Client: The target is anthranilate synthase component 2.

Target sequence: MNVVVVDNYDSFTYNLVEYLSAQPRDDHAPDVTVLKNTASLAAVRAADPDAVVISPGPGHPDTPRDVGVTTDVLRAVSPRVPTLGVCLGMEAAVHEYGGTVGRAAEPMHGKTTPVSHDETGIFADIQQDFPAARYHSLVCTSIPSCFAVTATTRDGSLPMAIRHRDHPLACVQFHPESVLTGVGHDVIGNFLDAAAAH

Starting minibinder: GAPEEMKEKFEEQKEKYGDRNMAIDGAYMELKRLVRQQDSQEEKEEVKEAFLEKLKEYVKGDEEKYDTVEEQANKLVQ

In silico complex, binder last:
Amino acid sequence: MNVVVVDNYDSFTYNLVEYLSAQPRDDHAPDVTVLKNTASLAAVRAADPDAVVISPGPGHPDTPRDVGVTTDVLRAVSPRVPTLGVCLGMEAAVHEYGGTVGRAAEPMHGKTTPVSHDETGIFADIQQDFPAARYHSLVCTSIPSCFAVTATTRDGSLPMAIRHRDHPLACVQFHPESVLTGVGHDVIGNFLDAAAAH
Amino acid sequence: GAPEEMKEKFEEQKEKYGDRNMAIDGAYMELKRLVRQQDSQEEKEEVKEAFLEKLKEYVKGDEEKYDTVEEQANKLVQ
């Protein structure tokens, strides 16, 4: 399985690569290629991805330089190729499909939050109210109708995950690649299982 | 040795990130690297225990954070 990580210059992209590479699978491990968001869409396509992961990163999705090729991947690749957007990747997906992203009332830098979810897709067989690491100052303030909200903070106040209703695109606001997100390996594994079945 | 190096790497992450939980993620990456370098289960456990000692000091009684990370560290060295 070829997995392309689009790196939005995240300090911990190696954690994400490690989680993708560490999935226990008989007879195949994911081949992970990292491309900086300054790469072209042609470079992403030339890597021939079976799946794409859009990394966290600094900045704001309405600033084109902050997301680079992520915009093109969301428009041109994610409709047909299984794609996971993480943190900034979720915010970029919401923005690109006509939603809104704004500043959080309280920035969540380095805290864990219980997450409630719908037990479907990437959340299959995942315990409810799992602690998730959050490192974001932005929140998705309106979610386009092409997405279903698949997880929220336990108090219901913030979307923590979405799934496109028609495309193989899922996103999370929390960091599954953080050691503080105890179920992170299982969430990533569920994504890769779905991608392998696609 | 590797246990002493683990403690030094944790302190480096604390200096870089202060009280932010990113220090935990950074130190955990160093734990993974050092554990993979060890040939014996006993050596892997010693590196893990050095990491957990620093983690316990760093999280200052936040049992939920400690328990979550300890569980992952235990799985890492199995």

Consultant: All structures and binding outcomes here are computed predictions rather than measurements.

Client: Is p.Met22Phe + p.Met29Tyr in the binder favourable or unfavourable for binding?

Consultant: Unfavourable, by prediction, so the starting design remains our reference. Both swaps sit in helix 2. Phe22 rests against the target's Phe12 and Tyr135, as methionine does. Met29 lies against target Tyr14 and Asn15, whereas Tyr29 only grazes Asn15. The rings may fit less easily than flexible methionines, but neither swap can be blamed individually.

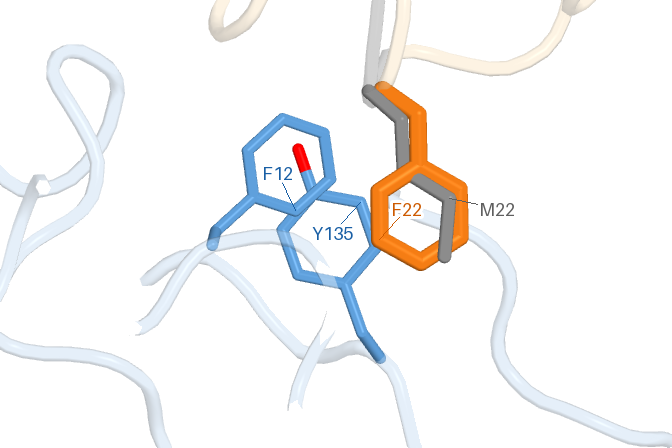
The p.Met22Phe swap, with the old side chain gray, the new one orange, and target Phe12 and Tyr135 blue. Only one of the repeated predictions is pictured each time, with dashes for its possible hydrogen bonds; some don't hold up in repeat predictions, and the text doesn't count them.

Client: Would p.Lys65Phe hurt how this binder sticks to the target?

Consultant: Yes, it's predicted to hurt. On helix 4, Phe65 keeps lysine's contact with target Leu180 and adds Gly110. Meanwhile, binder Asn21 moves its hydrogen bond from the backbone of target Gly110 to that of Lys111, so the ring may disturb its neighbours. Lys65 stays.

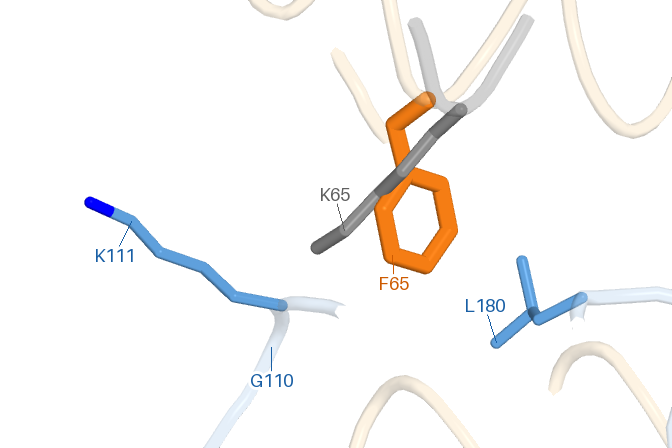
The p.Lys65Phe swap with target Gly110, Lys111 and Leu180.

Client: Is binding preserved, improved or reduced following p.Met29Gln?

Consultant: Preserved, in the model. Glutamine gives up methionine's contact with target Tyr14, but its amide hydrogen-bonds to Asn15, plausibly an even trade. The reference keeps Met29.

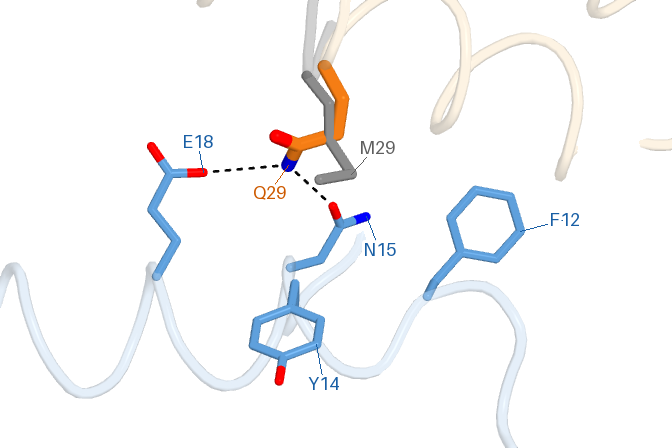
The p.Met29Gln swap with target Phe12, Tyr14, Asn15 and Glu18.

Client: Is p.Val69Trp favourable or unfavourable?

Consultant: Strongly unfavourable for predicted binding, and it is dropped. Val69, on helix 4, nestles against target Val179 and Leu180. With tryptophan, the binder cannot be placed reliably, probably because the large ring overfills a space suited to valine.

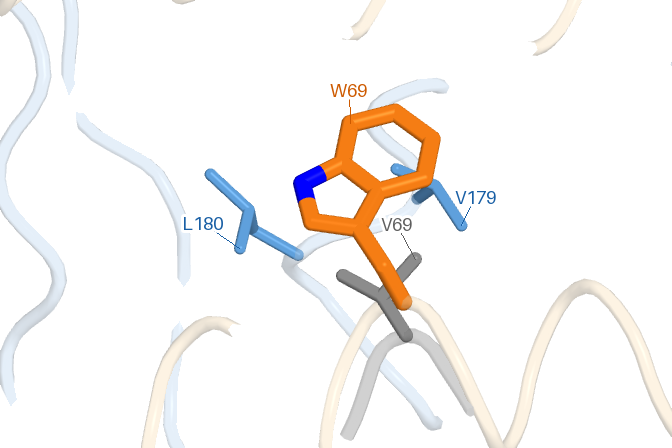
The p.Val69Trp variant laid onto the reference pose, with target Val179 and Leu180.

Client: Would p.Thr68Ile hurt binding?

Consultant: No, it's expected to help, actually. Thr68, on helix 4, touches target Leu180; isoleucine keeps that contact and also reaches Pro131. A larger, wholly nonpolar side chain seems to suit these hydrophobic neighbours. This design becomes the reference.

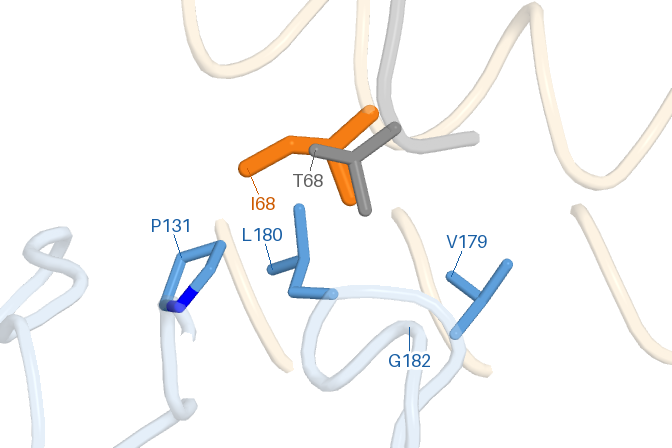
The p.Thr68Ile swap with target Pro131, Val179, Leu180 and Gly182.

Client: What happens to binding following p.Asp25Gln?

Consultant: It's predicted to fall sharply. Asp25, on helix 2, touches target Phe12 and hydrogen-bonds to Tyr135, Ser178 and the backbone of Val179. Glutamine holds no consistent contact, and the binder sits differently. The short, charged carboxylate probably fits these hydrogen-bond donors in a way the longer, neutral amide cannot. Asp25 stays.

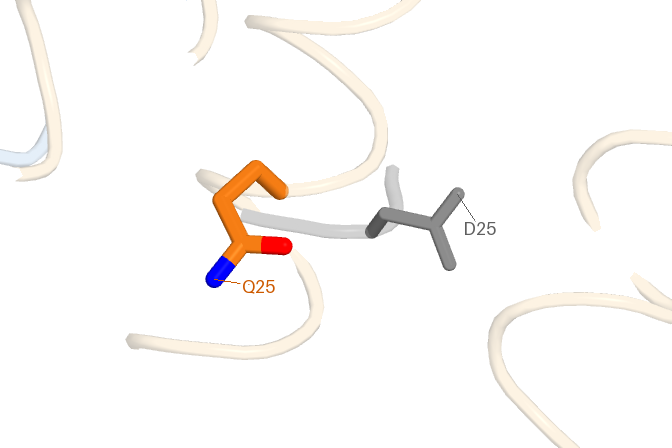
The p.Asp25Gln swap, with the old binder laid onto the new pose and no target residue near enough to draw.

Client: Is p.Asp19Val favourable or unfavourable?

Consultant: Very unfavourable, the prediction says. Asp19, in a binder loop, leans on target Tyr135. With valine, the binder adopts another pose, where this residue meets target Val17 and Glu18 instead. Aspartate may help maintain the original arrangement, and the reference retains it.

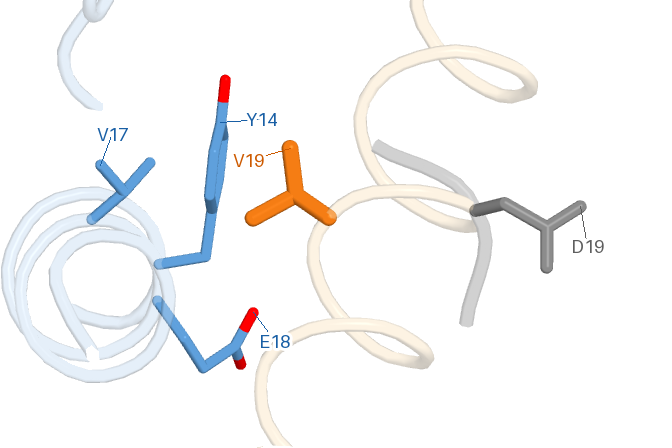
The p.Asp19Val swap, with the old binder laid onto the new pose, beside target Tyr14, Val17 and Glu18.

Client: Would p.Tyr17Trp weaken the binder's hold?

Consultant: No, the model suggests no real effect. Tyr17, in a binder loop, touches target Phe12. Tryptophan does too and adds Ser11, so either aromatic side chain seems adequate. The reference is unchanged.

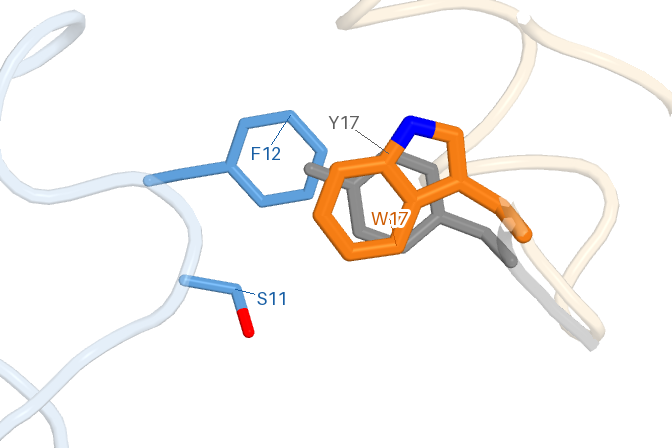
The p.Tyr17Trp swap with target Ser11 and Phe12.

Client: Is binding preserved, improved or reduced following p.Ile24Tyr + p.Lys65Val?

Consultant: Reduced, as modelled, so neither is kept. On helix 2, Ile24 only brushes target Val179, while Tyr24 touches Leu180 and hydrogen-bonds to Tyr135 and the Gly110 backbone. Val65 still meets target Leu180 but lacks the bond to Gly110 that Lys65 makes in this reference. Binder Asn21 also loses its packing against both residues. The losses may outweigh the new bonds, though this step cannot separate the swaps.

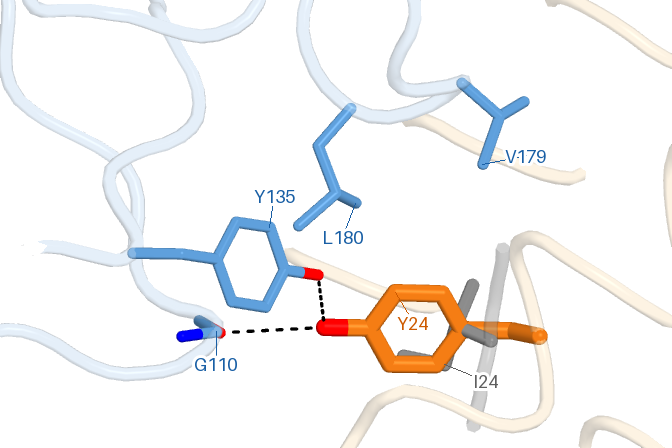
The p.Ile24Tyr swap with target Gly110, Tyr135, Val179 and Leu180.

Client: Is p.Gln72Val favourable or unfavourable?

Consultant: Neither; the prediction looks neutral. On helix 4, valine keeps glutamine's contact with target Val179 and adds Gly182. Binder Tyr28 and Met29 gain contact with target Tyr19, and Tyr28 hydrogen-bonds to target His185, but binder Asp25 loses its bond to target Tyr135. These shifts may cancel out. The reference stays as it is.

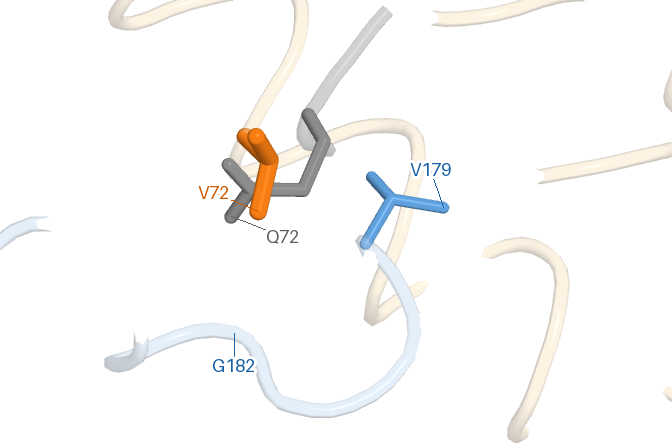
The p.Gln72Val swap with target Val179 and Gly182.

Client: Would p.Glu64Asp hurt?

Consultant: No, little change is expected. Glu64, on helix 4, scarcely reaches target Thr112, and the shorter aspartate keeps the charge but has no lasting contact. There seems little to lose here. Glu64 stays.

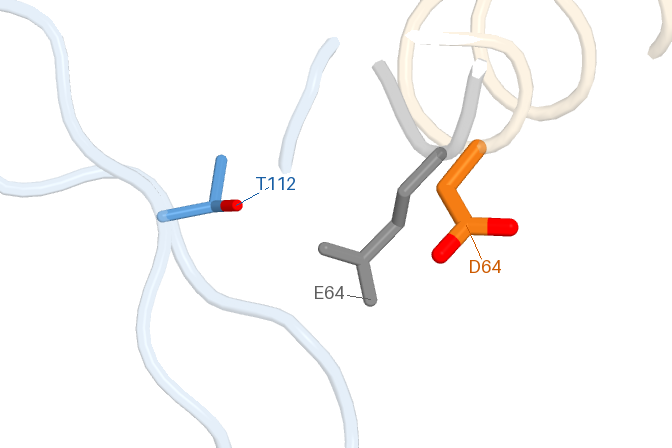
The p.Glu64Asp swap with target Thr112.

Client: How does binding fare following p.Asp19Leu + p.Met29Leu?

Consultant: It's greatly reduced in the prediction, and both swaps are dropped. Binder residue 19 leaves target Tyr135 and only skims His109, while residue 29 trades target Asn15 for Glu18. Binder Asp25 also loses its bond to target Tyr135. The earlier valine result makes a hydrophobic replacement for Asp19 suspect, but Leu29 may contribute.

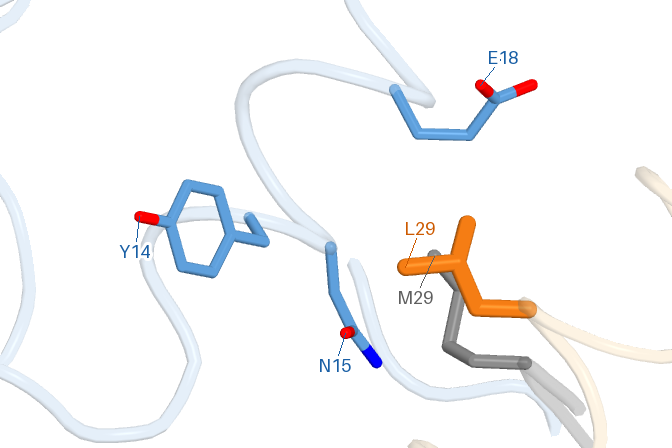
The p.Met29Leu swap with target Tyr14, Asn15 and Glu18.

Client: Is p.Tyr17Trp + p.Lys32Met favourable or unfavourable?

Consultant: Favourable, by prediction, and both join Ile68 in the reference. Binder residue 17 shifts from target Phe12 to Ser11. On helix 2, Lys32 hardly reaches target Glu18 and Tyr19, whereas Met32 settles against His185, whose ring may suit an uncharged, flexible partner. Since Trp17 alone looks neutral, Met32 probably matters, by itself or with Trp17. Binder Tyr28 and Met29 gain the same contacts as in the neutral p.Gln72Val step, and Asp25 loses the same bond, so those shifts alone don't explain the benefit.

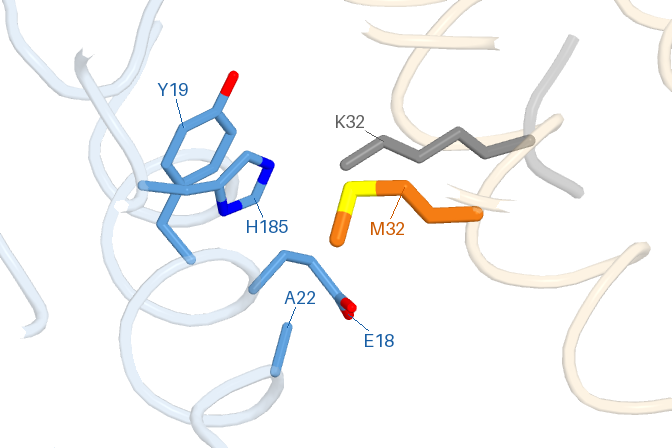
The p.Lys32Met swap with target Glu18, Tyr19, Ala22 and His185.

Client: Would p.Gln72Val hurt on this reference?

Consultant: No, here it's predicted to help, and it is carried forward. Both side chains touch target Val179 and Gly182, though valine forfeits the hydrogen bond that Gln72 now makes to the Gly182 backbone. Binder Met22 also loses contact with target Tyr135. A compact nonpolar residue may suit this patch, but the contacts don't explain why the swap helps only in this setting.

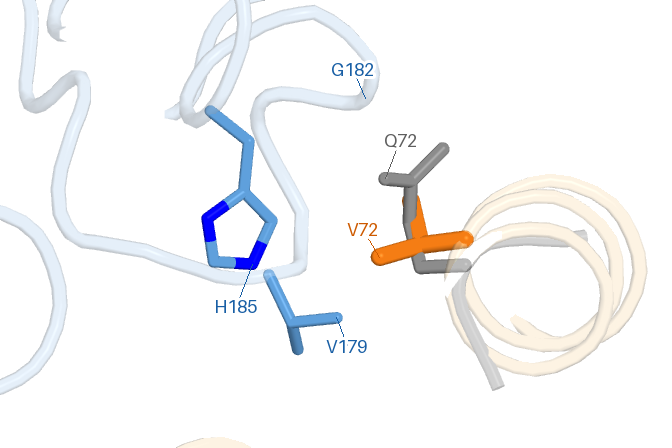
The p.Gln72Val swap with target Val179, Gly182 and His185.

Client: With those swaps in place, is binding preserved, improved or reduced following p.Asp25Gln?

Consultant: Severely reduced, the model says, so Asp25 stays. Even without its bond to target Tyr135, aspartate touches Phe12 and hydrogen-bonds to Ser178 and the Val179 backbone. The glutamine variant yields no trustworthy placement, suggesting that aspartate's fit to this target loop is central.

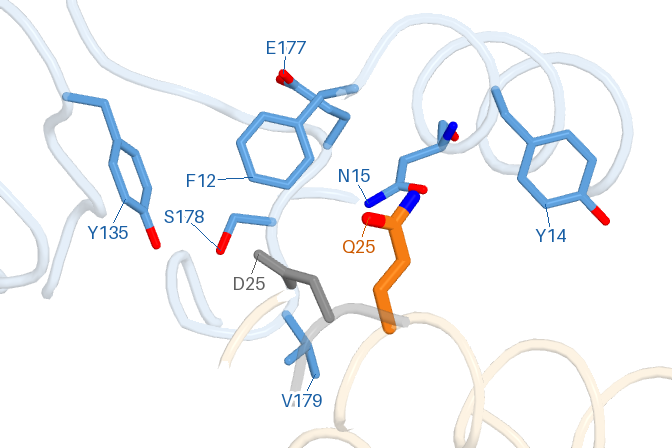
The p.Asp25Gln variant laid onto the reference pose, with target residues including Phe12, Tyr135, Ser178 and Val179.

Client: Which design comes out best overall?

Consultant: The one carrying p.Tyr17Trp + p.Lys32Met + p.Thr68Ile + p.Gln72Val. Its predicted binding is far better than the starting design's, and its interface is modelled with confidence.

Final sequence: GAPEEMKEKFEEQKEKWGDRNMAIDGAYMELMRLVRQQDSQEEKEEVKEAFLEKLKEYVKGDEEKYDIVEEVANKLVQ

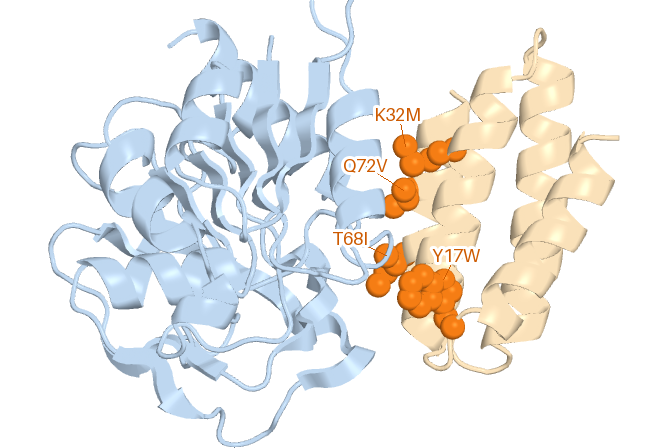
The whole final complex, with the target pale blue, the binder pale orange, and side chains that differ from the start as orange spheres.

Client: What does this target want from a binder?

Consultant: The predictions favour aspartate at binder position 25, hydrogen-bonded to target Ser178 and the Val179 backbone. Nearby, they favour modest hydrophobic side chains on helix 4: Ile68 against target Pro131 and Leu180, Val69 against Val179, and, once binder Trp17 and Met32 are present, Val72 against target Val179 and Gly182.

On helix 2, they favour nonpolar Met32 against target His185, alongside the binder's aromatic Tyr28. Binder Met29 lies along the target helix from Tyr14 to Tyr19, though the starting design tolerates glutamine there. Binder Asn21, Met22 and Arg36 meet target Gly110, Phe12 and Glu18 through a hydrogen bond, packing and a salt bridge respectively, but no step isolates their contributions.

The predictions argue most strongly against glutamine at binder position 25, tryptophan at 69 and hydrophobic replacements for Asp19. They also favour keeping Lys65, since both designs that make it hydrophobic fare worse despite gaining new contacts.